Mutating a nanobody against a putative esterase from Pedobacter antarcticus

This site on a putative esterase from Pedobacter antarcticus asks a binder to cover a chemically mixed surface. Lysines lie among aromatic and nonpolar side chains across several strands and loops, next to a tail that ends in glutamate. Burying the greasy parts pays only if the charges beside them find partners or stay in water.

Target sequence: MKVRDYECDIQGIVNNSVYQNYLEHARHEYLQHNNVSFADMHNQGVDPVVARIDMAFKTPLKPGDVFVVKINVQKEGIKYVFHQAIYRKADMKLCLKARVDTVVVVDGKLTSSFPEFDKLVMNE

Starting nanobody (VHH): EVQLVESGGGQVETGGSLRLSCQASGSYFSRYDMAWFRQRPGKEREFVATIDDYNGETTYGSSVKGRFTISRDNAKSTVYLQMNSLKPEDTAVYYCYAPVAWRQSWGQGTQVTVSS

Computed backbone of the complex, before any changes:
């Protein structure tokens, strides 16, 4: 499933902090689409924590550009790595690639896996 | 990783029509946007068309809008490019493409030649 966010059009100059908001919104939509409940996680004492974000800026987005965010989740040891890419919809130009390293903390302790997040992983 | 195989290329006269097909492999075709790009002799690859994975929304490059139509059949894991009113400048290798977040996937290309 693809995440789209037309509400993320930015007046004036699109800056680096805005791209993080686009990526975060896309992760939220991806979790919801895959039936991962934040309320259930919170009630179980489960906290997903972003440990690292790497972004590579390829082609700038301009105000009024329509874009799509692509997500592929991989498991690397204890990390759930969200690979994300932003494509400009008009010509499918790659605008940004990102890697978001997420770990799961249960009652203040790092865990090696969490079943709700395991179902997000794409094995192909 | 999705694998993509184009077919349907060939020679056609100016004003003619041709339909390209792209057969995809892998488990997740319905989750991918699909696109066509082309590379004309001596030029870089250029965008031709894209089709959305879910709602079927389409976008076209300005040089082909109104003449080309992209479509998909998710049951057959296939994307199509219907090319009408062909011109000599449409002569190119046409590539099927799946824009993804991980390990990009291109087809091998199919030659279209439009004679005067």
């Amino acid at each position: 499933m693809k995440v789209r966010d037309y509400e993320c059009d930015i007046q004036g100059i699109v800056n680096n902090s805005v791209y993080q908001n686009y990526l975060e919104h896309a992760r939220h939509e991806y979790l919801q689409h895959n039936n991962v409940s934040f309320a259930d996680m919170h009630n179980q004492g489960v906290d997903p924590v972003v440990a690292r974000i790497d972004m590579a800026f390829k082609t700038p987005l301009k105000p009024g550009d329509v874009f799509v965010v692509k997500i592929n989740v991989q498991k690397e040891g204890i990390k759930y790595v969200f690979h994300q890419a932003i494509y400009r919809k008009a010509d499918m130009k790659l605008c940004l690639k990102a890697r978001v390293d997420t770990v799961v903390v249960v009652d203040g302790k790092l865990t090696s896996s969490f079943p709700e997040f395991d179902k997000l992983v794409m094995n192909e | 990783e999705v694998q993509l195989v184009e077919s349907g290329g060939g020679q056609v006269e100016t004003g003619g029509s041709l339909r390209l097909s792209c057969q995809a492999s892998g488990s997740y075709f319905s989750r991918y946007d699909m696109a066509w790009f082309r590379q004309r002799p001596g030029k870089e690859r250029e965008f031709v068309a894209t089709i959305d994975d879910y709602n079927g929304e389409t976008t076209y490059g300005s040089s082909v809008k109104g003449r080309f139509t992209i479509s998909r059949d998710n049951a057959k894991s296939t994307v199509y490019l219907q090319m009408n009113s062909l011109k000599p400048e449409d002569t190119a290798v046409y590539y099927c493409y799946a824009p993804v977040a991980w390990r990009q996937s291109w087809g091998q290309g199919t030659q279209v030649t439009v004679s005067s």

All structures and binding effects here are computed predictions, and experiments might tell a different story. Residues are numbered sequentially along each chain, without an antibody scheme. Each step mutates the current lead, which at first is the starting nanobody.

1. Lysine in place of Ser27, in CDR1, gives a predicted gain. The serine hydrogen-bonds to target Glu124 through both backbone and side chain, whereas the lysine only brushes target Asn123 and Glu124. The direct contacts do not explain the gain, though a positive charge may suit the acidic end of the tail. Lys27 is carried forward.

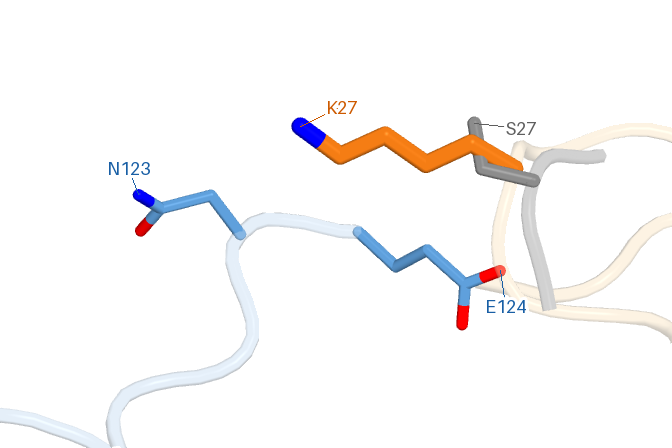
Lysine (orange) in place of Ser27 (gray), with target Asn123 and Glu124 in blue. In every panel, a dashed line is a polar contact in that particular model; the description keeps to bonds found in a majority of the models.

2. With proline in place of Ala101, in CDR3, predicted binding is much weaker. The alanine nestles against the target's strands at Lys70, Ile71, His83 and Gln84, while the mutant cannot be placed reliably on the target. Proline removes a backbone NH and restricts the loop's shape, which this particular design may not accommodate.

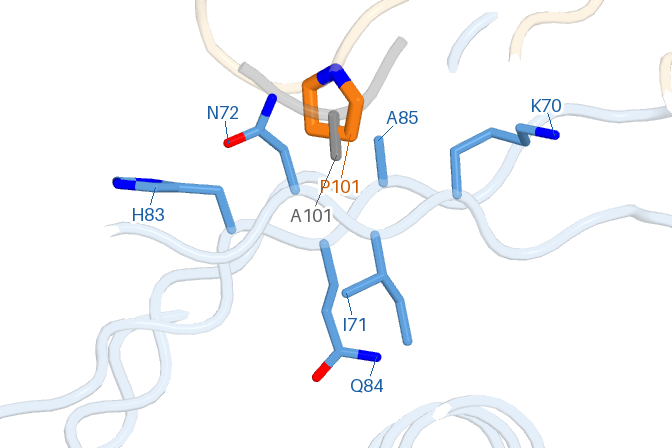
Proline in place of Ala101, with target Lys70, Ile71, Asn72, His83, Gln84 and Ala85.

3. Glycine in place of Ala101 brings a large predicted loss. No dependable binding mode emerges. Glycine lacks the methyl group that alanine offers the target's strands and also loosens the backbone, so lost packing and added flexibility are both plausible causes.

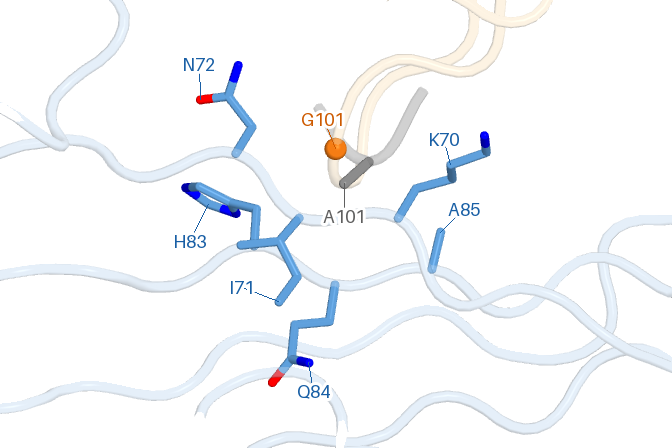
Glycine in place of Ala101, overlaid on the earlier design's pose, with target Lys70 to Asn72 and His83 to Ala85.

4. Tryptophan in place of Asp33, in CDR1, is expected to hurt badly. The aspartate forms a salt bridge with target Lys70, and with tryptophan the arrangement of the complex becomes uncertain. Charge and size change together here, but the rigid indole may simply be too large for the space.

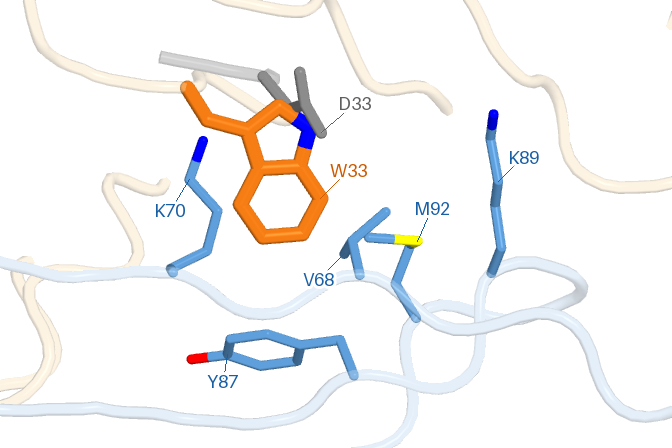
Tryptophan in place of Asp33, with target Val68, Lys70, Tyr87, Lys89 and Met92.

5. Glycine in place of Pro99, in CDR3, sharply reduces predicted binding. The proline ring rests against target Tyr87 and Met92, whereas the glycine variant finds no convincing fit. Proline probably supplies both a nonpolar surface and a brace for the loop, and glycine offers neither.

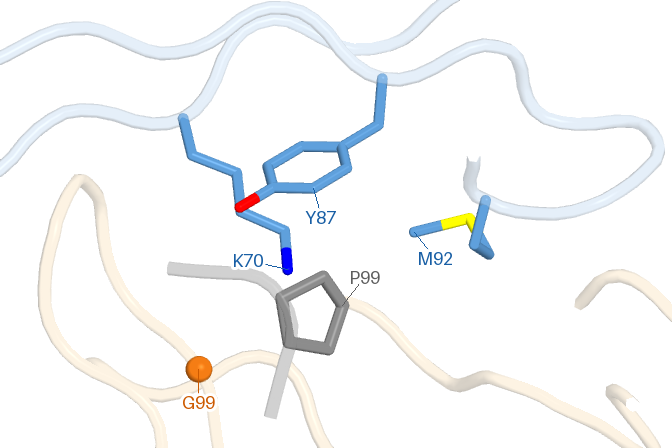
Glycine in place of Pro99, with target Lys70, Tyr87 and Met92.

6. Tryptophan in place of Asp52, in CDR2, gives a predicted loss. A salt bridge to target Lys89 gives way to packing against target Val68, Lys89 and Met92. New contacts appear elsewhere, including a hydrogen bond from binder Tyr54 to target Lys89, but binder Tyr97 loses its bond to target Tyr87 and binder Trp102 leaves target Gln74. The added packing apparently does not repay these disturbances.

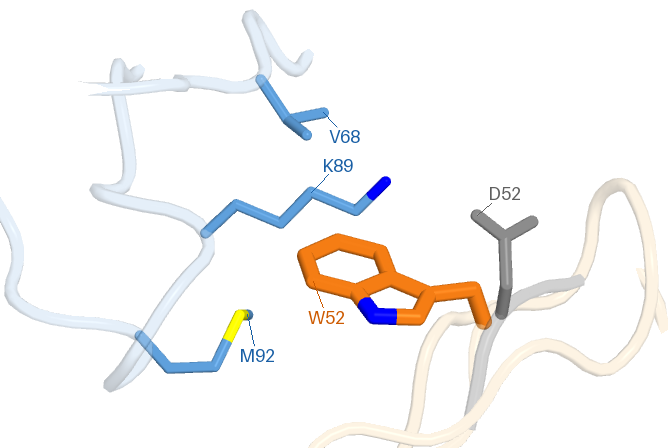
Tryptophan in place of Asp52, with target Val68, Lys89 and Met92.

7. With leucine in place of Asp33, predicted binding is essentially unchanged. Leucine lies against target Val68, Lys70 and Met92, and binder Asp53 takes over the salt bridge to Lys70, while binder Tyr97 and Val100 lose their hydrogen bonds to target Tyr87. Gains and losses seem to cancel, suggesting that the charge at position 33 is replaceable. The current lead keeps Asp33.

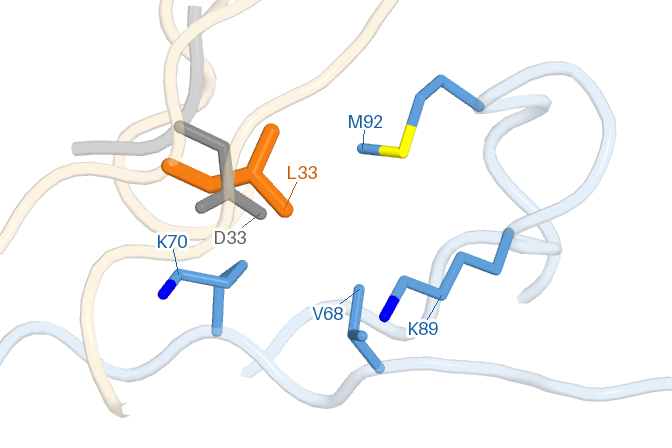
Leucine in place of Asp33, with target Val68, Lys70, Lys89 and Met92.

8. Glutamate in place of Asp52 produces a large predicted loss. Both acids form a salt bridge with target Lys89, and the contact that disappears is elsewhere, a hydrogen bond from binder Tyr32 to target Glu124. The extra methylene may shift how the nanobody sits, but the contacts do not account for so large an effect.

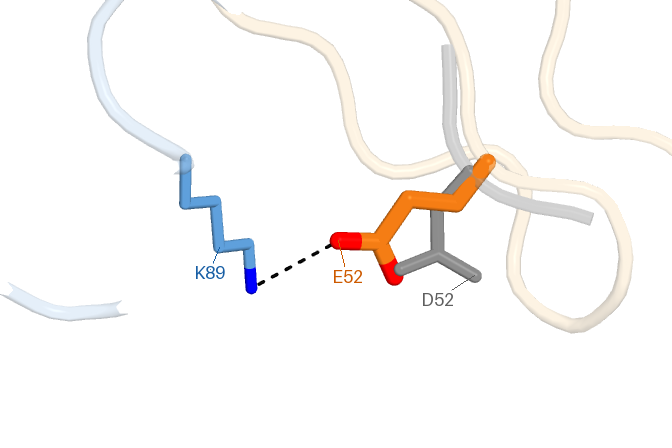
Glutamate in place of Asp52, with target Lys89.

9. Threonine in place of Tyr32, in CDR1, together with phenylalanine in place of Ala101, leaves predicted binding far weaker. The tyrosine touches target Met122 and hydrogen-bonds to Glu124, and the alanine sits close against the strands. The double mutant has no trustworthy placement. Lost tail contacts, crowding by the phenyl ring or both could be responsible.

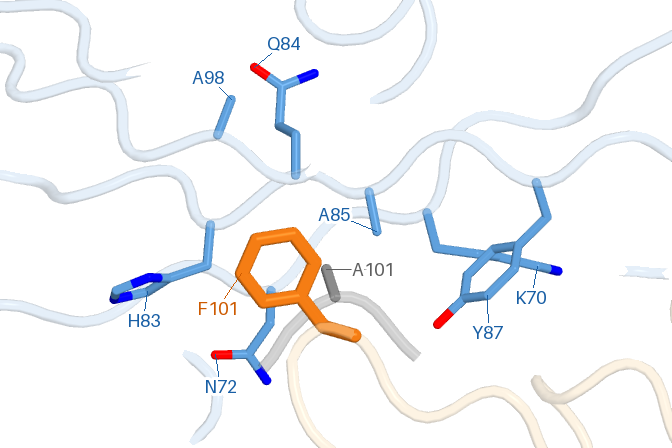
Phenylalanine in place of Ala101, with target residues including Lys70, Asn72, His83 and Tyr87.

10. Tyrosine in place of Asp33 is expected to hurt severely. The acid that pairs with target Lys70 is gone, and the modelled complex is unreliable. Since leucine is tolerated here while tyrosine and tryptophan are not, aromatic bulk is a likelier cause than the missing charge alone.

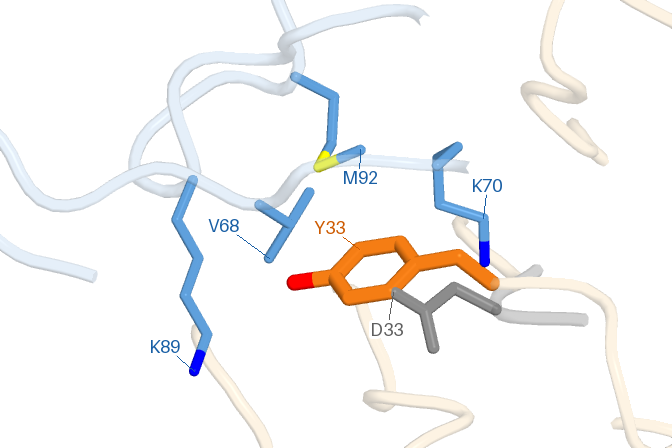
Tyrosine in place of Asp33, with target Val68, Lys70, Lys89 and Met92.

11. Proline in place of Tyr28, in CDR1, and phenylalanine in place of Trp102, in CDR3, together give a large predicted loss. In the current lead the tyrosine lies along target Met122 and Glu124, and the tryptophan covers target Asn72, Gln74 and His83. The mutant's position is too uncertain to read contacts from. Both side chains shrink, and their effects cannot be separated.

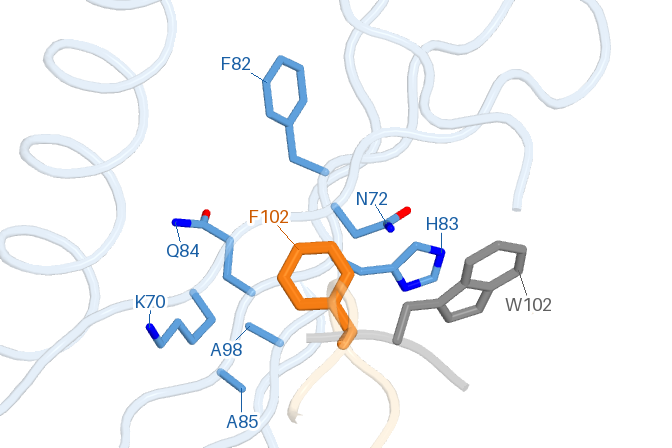
Phenylalanine in place of Trp102, overlaid on the earlier design's pose, with target residues including Asn72, His83 and Ala98.

12. Aspartate in place of Pro99, with alanine in place of its CDR3 neighbour Val100, reduces predicted binding. The aspartate trades proline's packing against target Tyr87 and Met92 for a salt bridge to Lys70 and a hydrogen bond to Tyr87. The backbone bond from binder position 100 moves from target Tyr87 to Asn72, and the alanine touches target Met122. Meanwhile binder Tyr32, Asp52 and Tyr97 lose polar contacts, so the pair may rearrange the interface at a net cost.

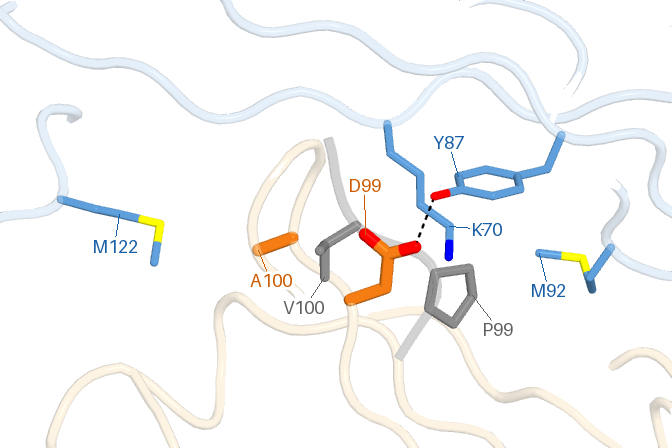
Aspartate in place of Pro99 and alanine in place of Val100, with target Lys70, Tyr87, Met92 and Met122.

13. With lysine in place of Tyr28, predicted binding is weaker. The ring's packing against target Met122 and Glu124 disappears, the lysine finds no lasting partner, and binder Tyr32 loses its hydrogen bond to Glu124. At this position the tail seems better served by an aromatic surface than by a complementary charge.

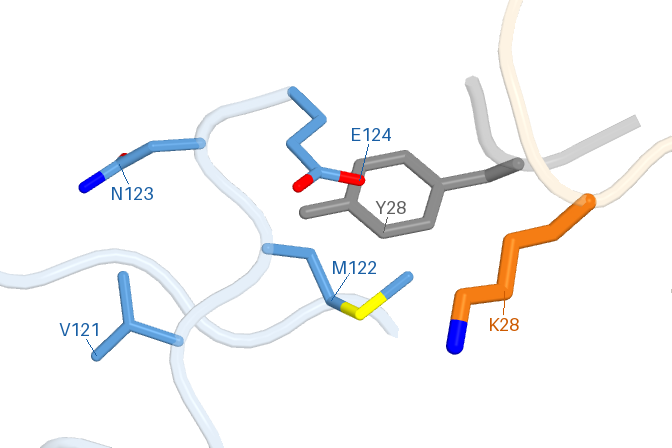
Lysine in place of Tyr28, with target Val121, Met122, Asn123 and Glu124.

14. Histidine in place of Asp53, in CDR2, is expected to help. Neither residue makes a persistent contact with the target, and the only addition is packing between binder Ala101 and target Asn72. The effect is presumably indirect, and the contacts leave its cause open. His53 joins Lys27 in the current lead.

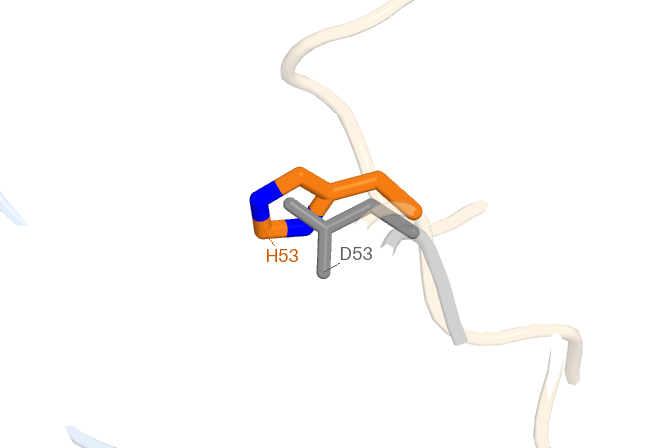
Histidine in place of Asp53, with no target residue near enough to be drawn.

15. Proline in place of Ala101 and glutamate in place of Gln104, both in CDR3, improve predicted binding. The proline keeps alanine's strand contacts, reaches target Ala85 and makes a backbone hydrogen bond to target Asn72. The glutamate exchanges hydrogen bonds to target Tyr87 and Lys97 for a salt bridge with Lys97. Binder Arg31 also engages target Lys119 and Met122, although binder Val100 and Trp102 give up some contacts. Proline alone gives a large predicted loss in step 2, so its fit probably depends on Glu104, His53 or both. Both new mutations are kept, and neither can take sole credit.

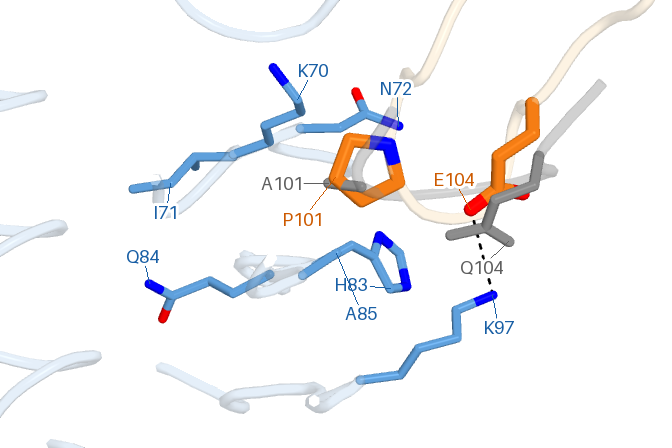
Proline in place of Ala101 and glutamate in place of Gln104, with target residues including Asn72, His83, Ala85 and Lys97.

16. Methionine in place of both Tyr28 and Pro101 causes a steep predicted loss. The tyrosine by now lies along target Met122 to Glu124 and hydrogen-bonds to the Asn123 backbone, while the proline fits against the strands. The mutant settles into no credible complex. A long, flexible side chain may be a poor substitute for either ring, but the pair does not show which matters more.

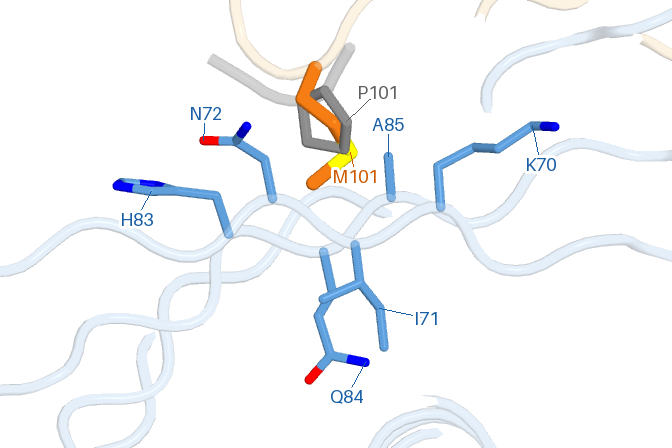
Methionine in place of Pro101, with target Lys70 to Asn72 and His83 to Ala85.

17. Glutamine in place of Val100 makes predicted binding much weaker. Nonpolar contact with target Asn72 becomes a hydrogen bond, but binder Pro101 loses its own backbone bond to that residue. Binder Arg31 and Tyr97 also lose their bonds to target Lys119 and Tyr87, although binder Tyr32 regains the tail. The glutamine may compete for Asn72 and unseat the loop.

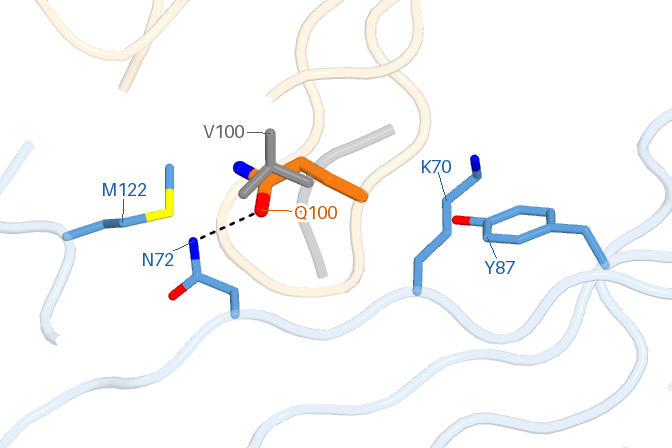
Glutamine in place of Val100, with target Lys70, Asn72, Tyr87 and Met122.

The best design overall is the lead from step 15, which carries Lys27, His53, Pro101 and Glu104. Its predicted binding is far stronger than that of the starting nanobody, and its interface is modelled with confidence.

Final sequence: EVQLVESGGGQVETGGSLRLSCQASGKYFSRYDMAWFRQRPGKEREFVATIDHYNGETTYGSSVKGRFTISRDNAKSTVYLQMNSLKPEDTAVYYCYAPVPWRESWGQGTQVTVSS

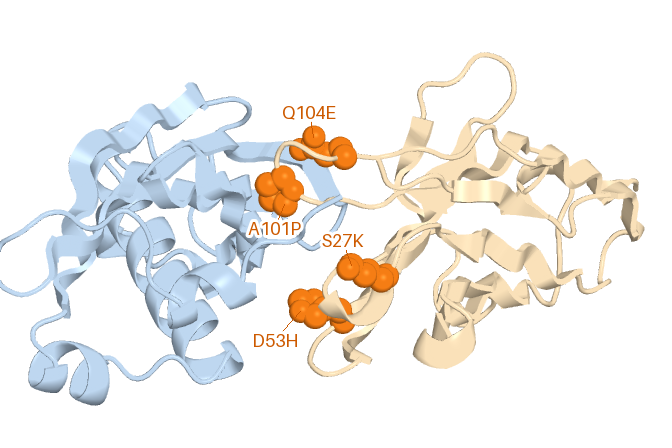
The whole final complex, with the target in pale blue, the nanobody in pale orange and the side chains that differ from the start as orange spheres.

The predictions favor a binder whose CDR3 lies closely against the target's strands. Binder Pro99 meets target Lys70, Tyr87 and Met92, and nonpolar Val100 rests against target Asn72. Position 101 suits a compact side chain, either alanine or, in the company of His53 and Glu104, proline. Around this core, binder Trp102 covers target His83, Lys97 and Ala98, binder Tyr97 hydrogen-bonds to target Tyr87, and binder Phe47 and Thr50 contact the target loop around Met92.

In the final model, acids answer the target's lysines: binder Asp33 pairs with Lys70, Glu104 with Lys97, and Glu57 with Lys89, the earlier partner of binder Asp52. Leucine is tolerated at position 33, aspartate fares best of the residues tried at 52, and histidine is preferred to aspartate at 53. Along the target's tail, the predictions favor aromatic Tyr28 with Lys27 beside it.

The binder changes they advise against are glycine at 99 or 101, large aromatics at 33, glutamate or tryptophan at 52, lysine at 28 and glutamine at 100. Bulky residues at 101 are also suspect, though they appear only in double mutants. On this surface, a new salt bridge or hydrogen bond has to be weighed against the contacts it displaces.